The target is a bacterial transcriptional coactivator p15 (PC4) C-terminal domain-containing protein.

Target sequence: MDKEEGEIGRMQINPTDYLLFSIKEYKGKQYIDLRKYVVSDSYTGFTKQGVRFASELFNEFEEKIELLKEALPKNESKS

Starting nanobody, numbered sequentially along the chain: QVQLVESGGGLVQAGGSLRLSCAASGSTLPILQMGWYRQAPGKQRELVAVITSGGSTHYADSVEGRSTISSDNAKNTVYLQLSSLKPEDTAVYYCNAVYDDFDNGFELYFYWGQGTQVTVSS

Here is the predicted structure of the unmutated complex.
């Protein structure tokens, strides 16, 4: 599967769908784009299912991701 | 106001070739991808080929090896070359384009052409 313009990575979420992680630039500003990308017999490409926000918000985004990580069940075998 | 105009369809004998064209107009927004889909009578629309603005391509298994999708980004135009045509390729071929609107809520807009008939006779 070829890498899309601005793509930093992708996470397969089911057999046809990926969460595509991208950095986009427009009029001198950078944006984070997190978007469902589909590869299937009926459609391949970008979808309307996604969020985009200015790159300046990345630190707050990272903080919220850490909250998600802390809310997940921990592996008891480590303790 | 966005229009996608397909051309190049028609009647061709099995084993022949066709080149389809689709020109997009009516917007200055960036196009992220363009593609070709087809629909035969009584069947669902299916992917034929797609090309992104960065040049990445994807083909349906049924046409891989005998089709080439390409684009002229300066003209907002996508082309599909089909060869070794079979009666099973008979369908209405539709162009699709996906636009990126950074200025209006970061929306993606999807447009479809009116279709061009391809008929392959045996």
């Amino acid at each position: 599967m070829d890498k899309e313009e601005g793509e930093i990575g992708r996470m397969q979420i089911n057999p046809t769908d990926y969460l595509l992680f991208s950095i986009k630039e427009y009029k001198g500003k950078q944006y984070i784009d997190l978007r469902k990308y589909v590869v299937s017999d009926s459609y391949t490409g970008f979808t309307k299912q996604g969020v985009r926000f200015a790159s300046e918000l990345f630190n707050e985004f990272e903080e919220k991701i850490e909250l998600l990580k802390e809310a997940l069940p921990k592996n008891e075998s480590k303790s | 106001q966005v229009q996608l105009v397909e051309s190049g369809g028609g009647l061709v004998q099995a084993g022949g070739s066709l080149r389809l064209s689709c020109a997009a107009s009516g917007s200055t927004l960036p196009i992220l991808q363009m593609g070709w889909y087809r629909q035969a009578p009584g069947k669902q629309r299916e992917l034929v080929a797609v090309i992104t603005s960065g040049g990445s391509t994807h083909y349906a298994d049924s046409v891989e090896g005998r089709s080439t999708i390409s684009s002229d980004n300066a003209k907002n135009t996508v082309y599909l070359q089909l060869s070794s045509l079979k009666p099973e390729d008979t369908a209405v071929y539709y162009c699709n384009a996906v636009y990126d609107d950074f200025d209006n809520g970061f929306e993606l807009y999807f447009y479809w052409g009116q279709g061009t008939q391809v008929t392959v006779s045996s």

Every structure and binding effect here is a computed prediction, and none has been measured.

The first step is F110W, at a CDR3 residue resting against the target's Y43, T47 and K48. Would skipping it mean missing a better binder? No, predicted binding is about the same, so the starting design remains the parent. Tryptophan adds a hydrogen bond to target Y43 and reaches F46, but contacts from the binder's Y37, L47 and S56 disappear, perhaps cancelling the gain.

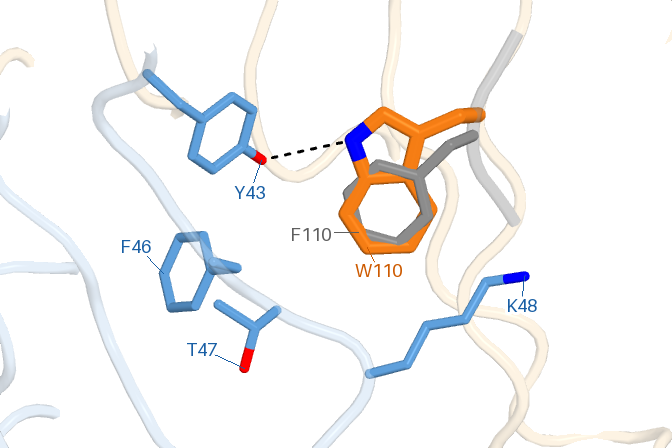
F110W beside target Y43, F46, T47 and K48, with the old side chain gray, the new one orange and the target blue. Throughout, dashed lines are the polar contacts of just the one model drawn; only those that persist from model to model count as bonds in the text.

In CDR2, T52 touches and hydrogen-bonds to the target's E4. With T52M, is binding tightened or loosened? Tightened, the prediction says, and T52M joins the parent. Methionine leaves E4 and settles against the target's Y37, while binder S56 loses a hydrogen bond. A flexible, nonpolar side chain on an aromatic ring is probably worth more than those polar contacts near the target's N-terminus.

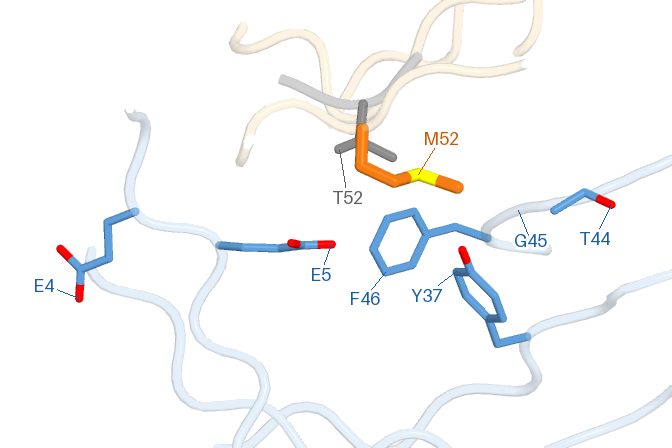
T52M with target E4, E5, Y37 and F46.

Nearby, G54 only grazes the target's E5. How is binding affected by G54M? It isn't, really, in the model, and the parent keeps its glycine. Methionine does lie against E5, but a charged loop residue likely offers little nonpolar surface to bury.

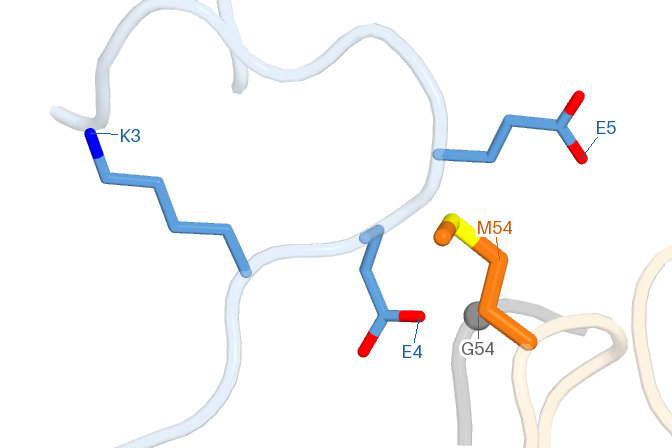
G54M with target K3, E4 and E5.

D100, in CDR3, forms a salt bridge with the target's R52. Would leaving out D100H cost us a better binder? No, predicted binding declines, and D100 stays. Histidine still hydrogen-bonds to R52, but the charge pairing is gone and binder F102 loses touch with target K24. This basic patch seems to prefer an acid.

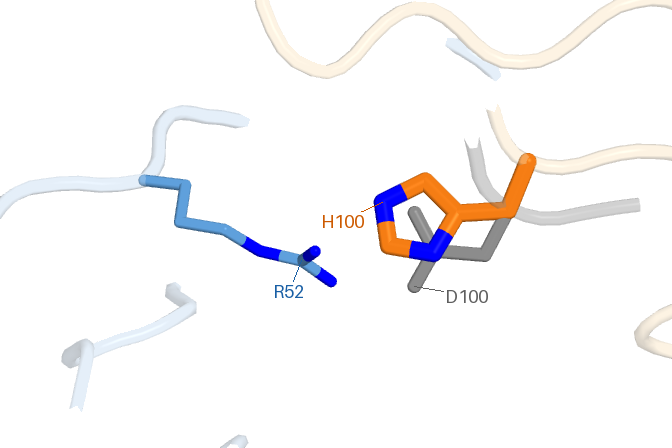
D100H with target R52.

S56 now has no steady partner, while F110 still sits against the target's Y43, T47 and K48. Does S56Q/F110R tighten or loosen binding? The model has it loosening, so neither edit is kept. Glutamine merely brushes the target's D2, K3 and E4, and arginine retains only Y43. A positive charge near target K48 may be unwelcome, though the pair doesn't separate the two effects.

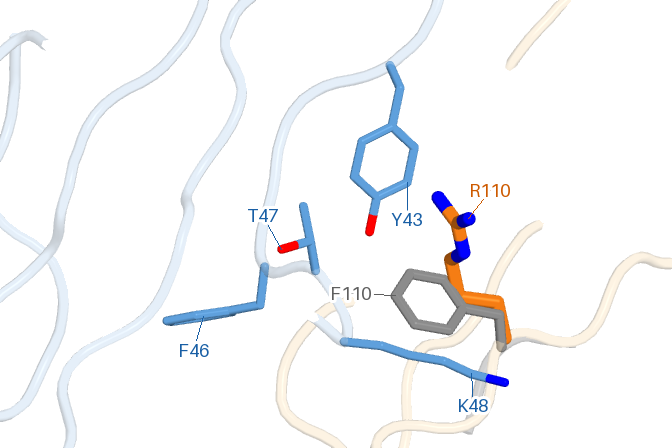
F110R with target Y43, F46, T47 and K48.

What does L32H/G54P/S56D/D100A do to binding? In the parent, L32 of CDR1 leans on the target's F46, G54 skims E5, S56 is free and D100 pairs with R52. The predicted effect is strongly negative, and the set is discarded. The variant cannot be placed reliably, so there are no new contacts to read. Losing the acid at 100 is a plausible cause, as is forcing proline into a glycine's place.

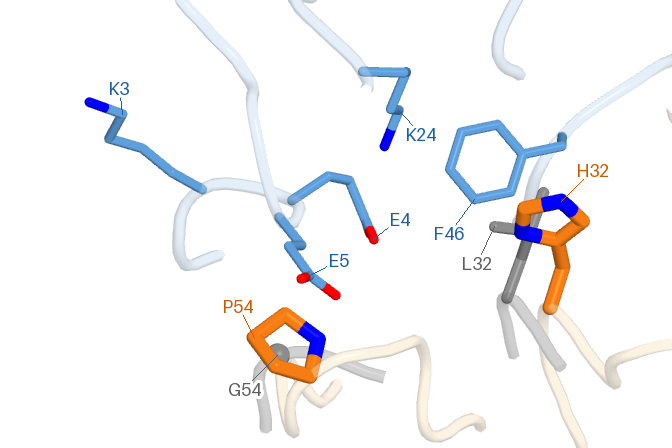
L32H and G54P with target K3, E4, E5, K24 and F46.

The next step is L32R/D100E/F102A/F110Y. It changes the binder's contacts with target F46, R52 and the Y43 loop, along with F102, which nestles among target K24, Y26, Y31 and R52. Would passing on it forfeit a better binder? No, computed binding falls, and the parent stands. E100 keeps the salt bridge, and Y110 gains hydrogen bonds to the target backbone. But A102 reaches only Y26, and R32 brings positive charge close to target K24, R35 and R52. Either drawback could account for the decline.

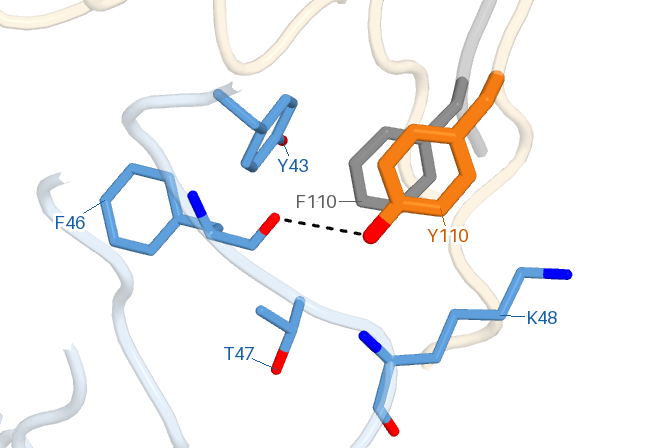
F110Y with target Y43, F46, T47 and K48.

Is binding tighter or looser with Q33E/F102L/F106L/L108R? Q33 hydrogen-bonds to the target's Y43 and the backbone of T44 and F46. F102 and F106 both meet target Y31 and R52, and L108 lies along R35. The prediction is far looser, and nothing carries forward. No dependable bound arrangement emerges. Glutamate lacks glutamine's hydrogen-bond donor, and arginine would face a basic surface, but no single edit can be blamed.

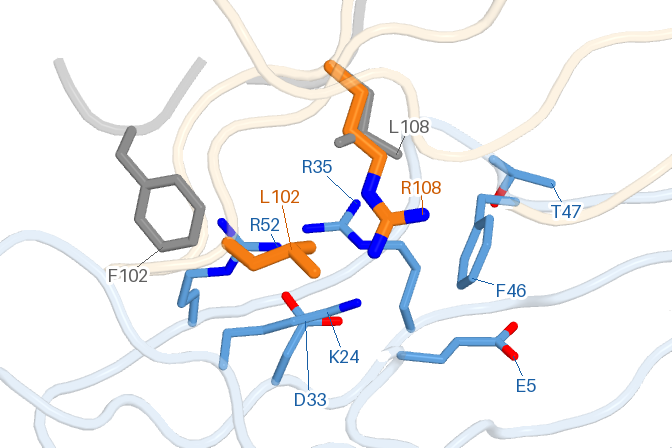
L108R and F102L laid onto the parent's pose, with target K24, D33, R35, F46 and R52.

Q33V/G54W again changes the glutamine bonded to the target's Y43, T44 and F46, plus the glycine near E5. How does binding respond? Very negatively, by prediction, and both edits are dropped. The model settles on no trustworthy complex. Valine cannot make glutamine's side-chain hydrogen bonds, and position 54 has tolerated methionine, so I suspect Q33V. The bulkier tryptophan could also be responsible.

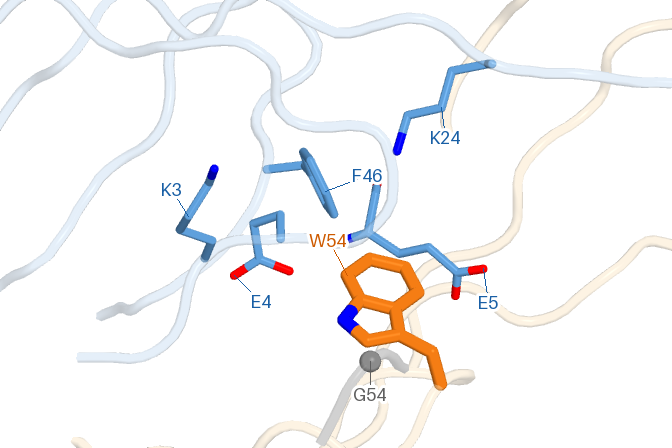
G54W with target K3, E4, E5, K24 and F46.

L108 lies against the target's R35. If we set L108D aside, do we miss a better binder? No, modelled binding weakens, so leucine stays. Aspartate forms no salt bridge with R35 and touches K48 instead, while binder D103 and F106 lose contacts around target Y26, K27 and Y31. Leucine may help seat the whole loop, which a nearby opposite charge doesn't guarantee.

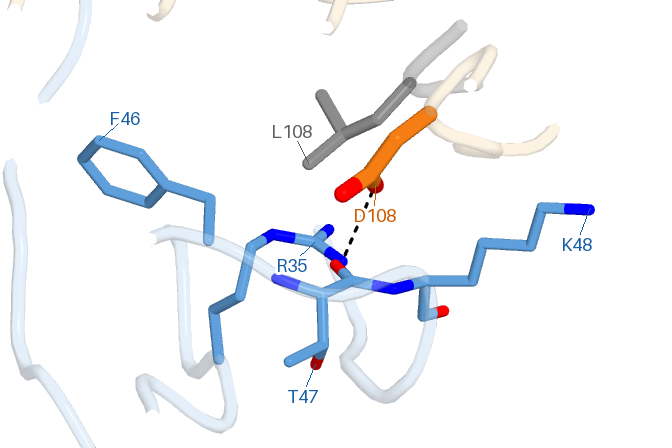
L108D with target R35, F46, T47 and K48.

Does H58S/D103E/F106Y/F110S tighten the grip or loosen it? H58 touches the target's T44, D103 engages Y26 and K27, F106 meets Y31 and R52, and F110 rests by Y43. Seemingly neither, in the prediction, and the parent is unchanged. E103 and Y106 preserve their predecessors' contacts, while S58 nearly lets go and S110 has no steady partner. The rings at 58 and 110 look dispensable here, unless the other edits compensate.

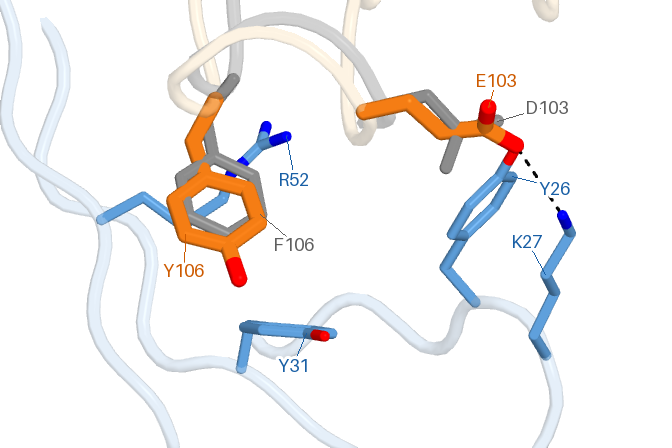
D103E and F106Y with target Y26, K27, Y31 and R52.

How is binding affected by G54M/V98I/D100E/F106L? G54 and V98 are only just in reach of the target's E5 and Y43 respectively, D100 pairs with R52, and F106 lies on Y31 and R52. The predicted effect is positive, and this becomes the parent.

The binder shifts on the target. E100 now bridges to target K24, R35 and R52, despite sitting near the acidic D33. L106 fits among R35, K48, G50 and R52, and its backbone hydrogen-bonds to R35. M54 meets D2, E5 and G6, I98 remains peripheral, and binder Q33 trades its hydrogen bond to target Y43 for one to target Y37. A longer acid and a smaller hydrophobe plausibly suit this basic patch, but both also appeared in losing sets, so the credit belongs to the combination.

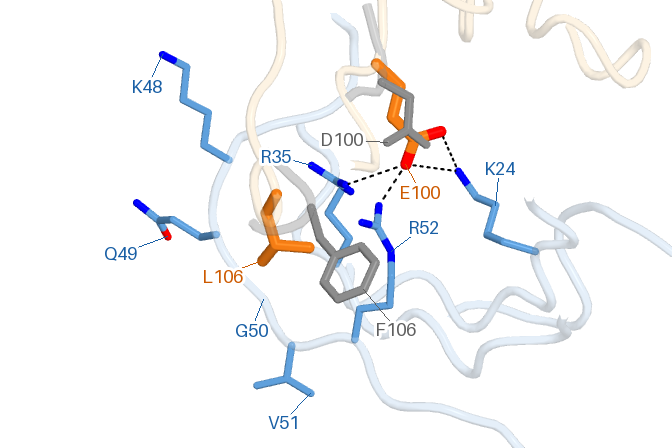
F106L and D100E with target K24, R35, K48, G50 and R52.

In this parent, L32 touches the target's F46, I98 skirts Y43, G45 and F46, L108 covers F46, T47 and K48, and F110 meets Y43. Would omitting L32V/I98L/L108R/F110Y lose us a better binder? No, predicted binding drops sharply, and the set is left behind. Its placement is too uncertain to interpret. L108R is a reasonable suspect, since every charged replacement there has come with a decline, but it is never tested alone.

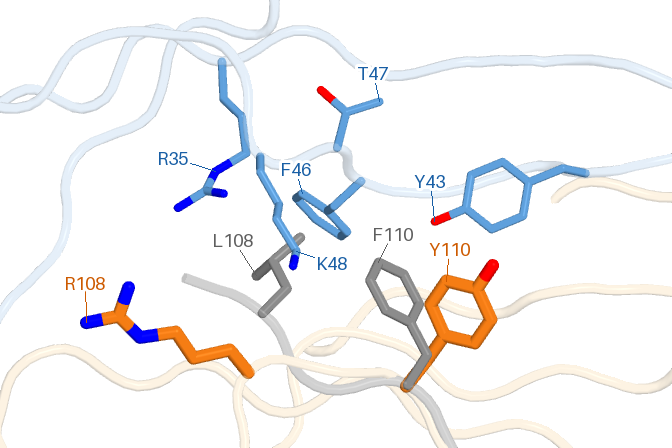
L108R and F110Y laid onto the parent's pose, with target R35, Y43, F46, T47 and K48.

E107 runs alongside the target's K48 and forms a salt bridge with it. With E107D, is binding tightened or loosened? Loosened, going by the model, so glutamate stays. Aspartate keeps the bridge but no longer lies against the lysine. Side-chain length seems to matter as well as charge.

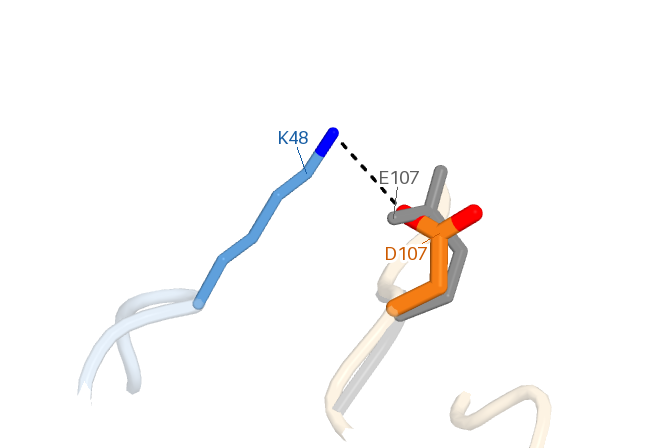
E107D with target K48.

P30, in CDR1, has no lasting target contact, and F110 touches only the target's Y43. What does P30I/F110W do to binding? It improves the prediction, and both edits enter the parent. Isoleucine finds target Y26, tryptophan hydrogen-bonds to Y43 and reaches K48, and binder I98 closes onto target G45. F110W was neutral in an earlier parent, so the gain could come from I30, from the shifted pose suiting tryptophan, or from both.

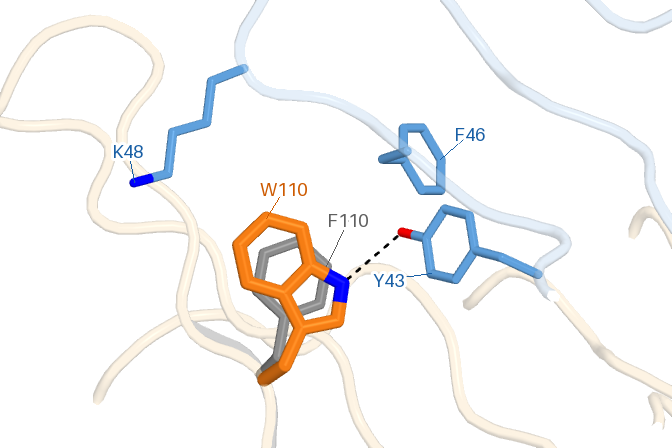
F110W with target Y43, F46 and K48.

L106 sits among the target's R35, K48, G50 and R52. Would dropping L106G mean overlooking a better binder? No, computed binding is much weaker, and leucine is retained. Glycine scarcely reaches R52. The backbone hydrogen bonds from binder positions 105 and 106 vanish, as does E100's bridge to target R35. The leucine probably both fills space and steadies the loop for its neighbors.

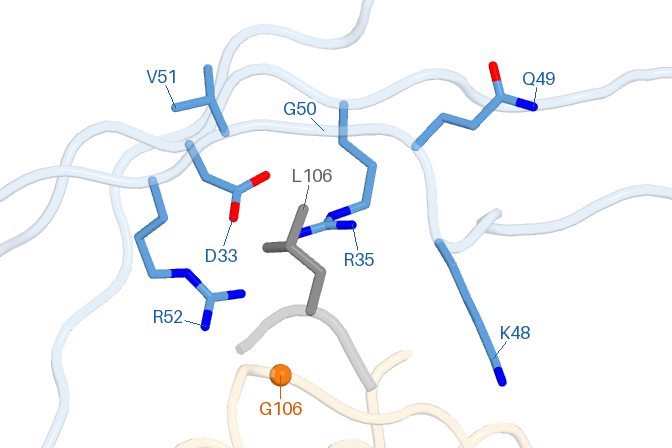
L106G with target R35, K48, G50 and R52.

Does E107Y, replacing the glutamate paired with the target's K48, tighten or loosen binding? It is predicted to loosen it greatly, and the edit is not kept. Tyrosine finds no stable partner, and binder L106 loses its backbone hydrogen bond to target R35. Together with E107D, this suggests that shortening the acid hurts and replacing it with a neutral ring hurts more.

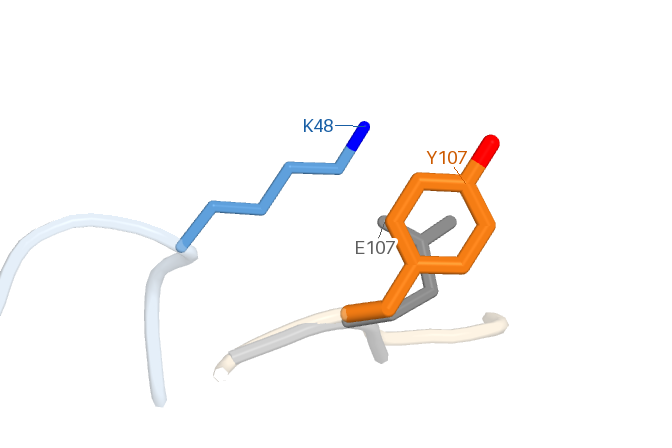
E107Y with target K48.

The best design overall carries P30I/T52M/G54M/V98I/D100E/F106L/F110W. It has a confidently modelled interface and is predicted to bind far better than the start.

Final sequence: QVQLVESGGGLVQAGGSLRLSCAASGSTLIILQMGWYRQAPGKQRELVAVIMSMGSTHYADSVEGRSTISSDNAKNTVYLQLSSLKPEDTAVYYCNAIYEDFDNGLELYWYWGQGTQVTVSS

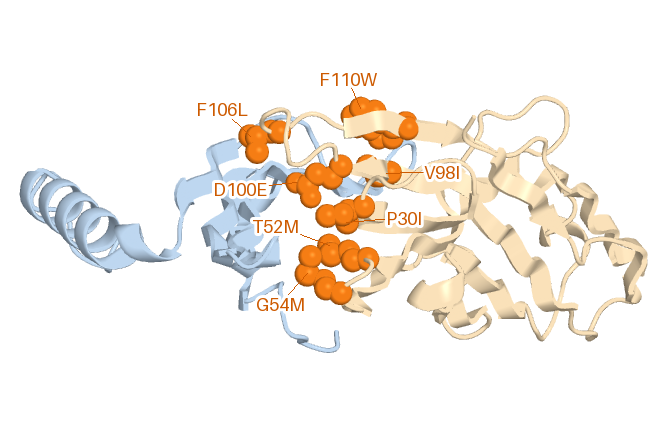
The final complex, with the target pale blue, the binder pale orange and side chains that differ from the start as orange spheres.

Against this target, the predictions favor a CDR3 that mixes acids with hydrophobes. The acids are E100 facing the target's K24, R35 and R52, D103 or a glutamate facing K27, and a full-length glutamate at 107 along K48. Between them, F102 meets target Y26 and Y31, L106 fills the space by R35 and R52, and L108 covers F46 through K48. Single edits support positions 100, 106, 107 and 108 most directly.

Outside CDR3, the predictions favor methionine at 52 against the target's L20, Y37 and F46. L32 and the hydrogen-bonding Q33 look worth keeping, although they were only changed in groups. I30 and W110 help as a pair, while positions 54, 58 and 110 appear more forgiving. The things to avoid are removing the acids at 100 or 107, stripping the side chain from 106, putting a charge at 108 and, more tentatively, aiming arginine at this already basic surface.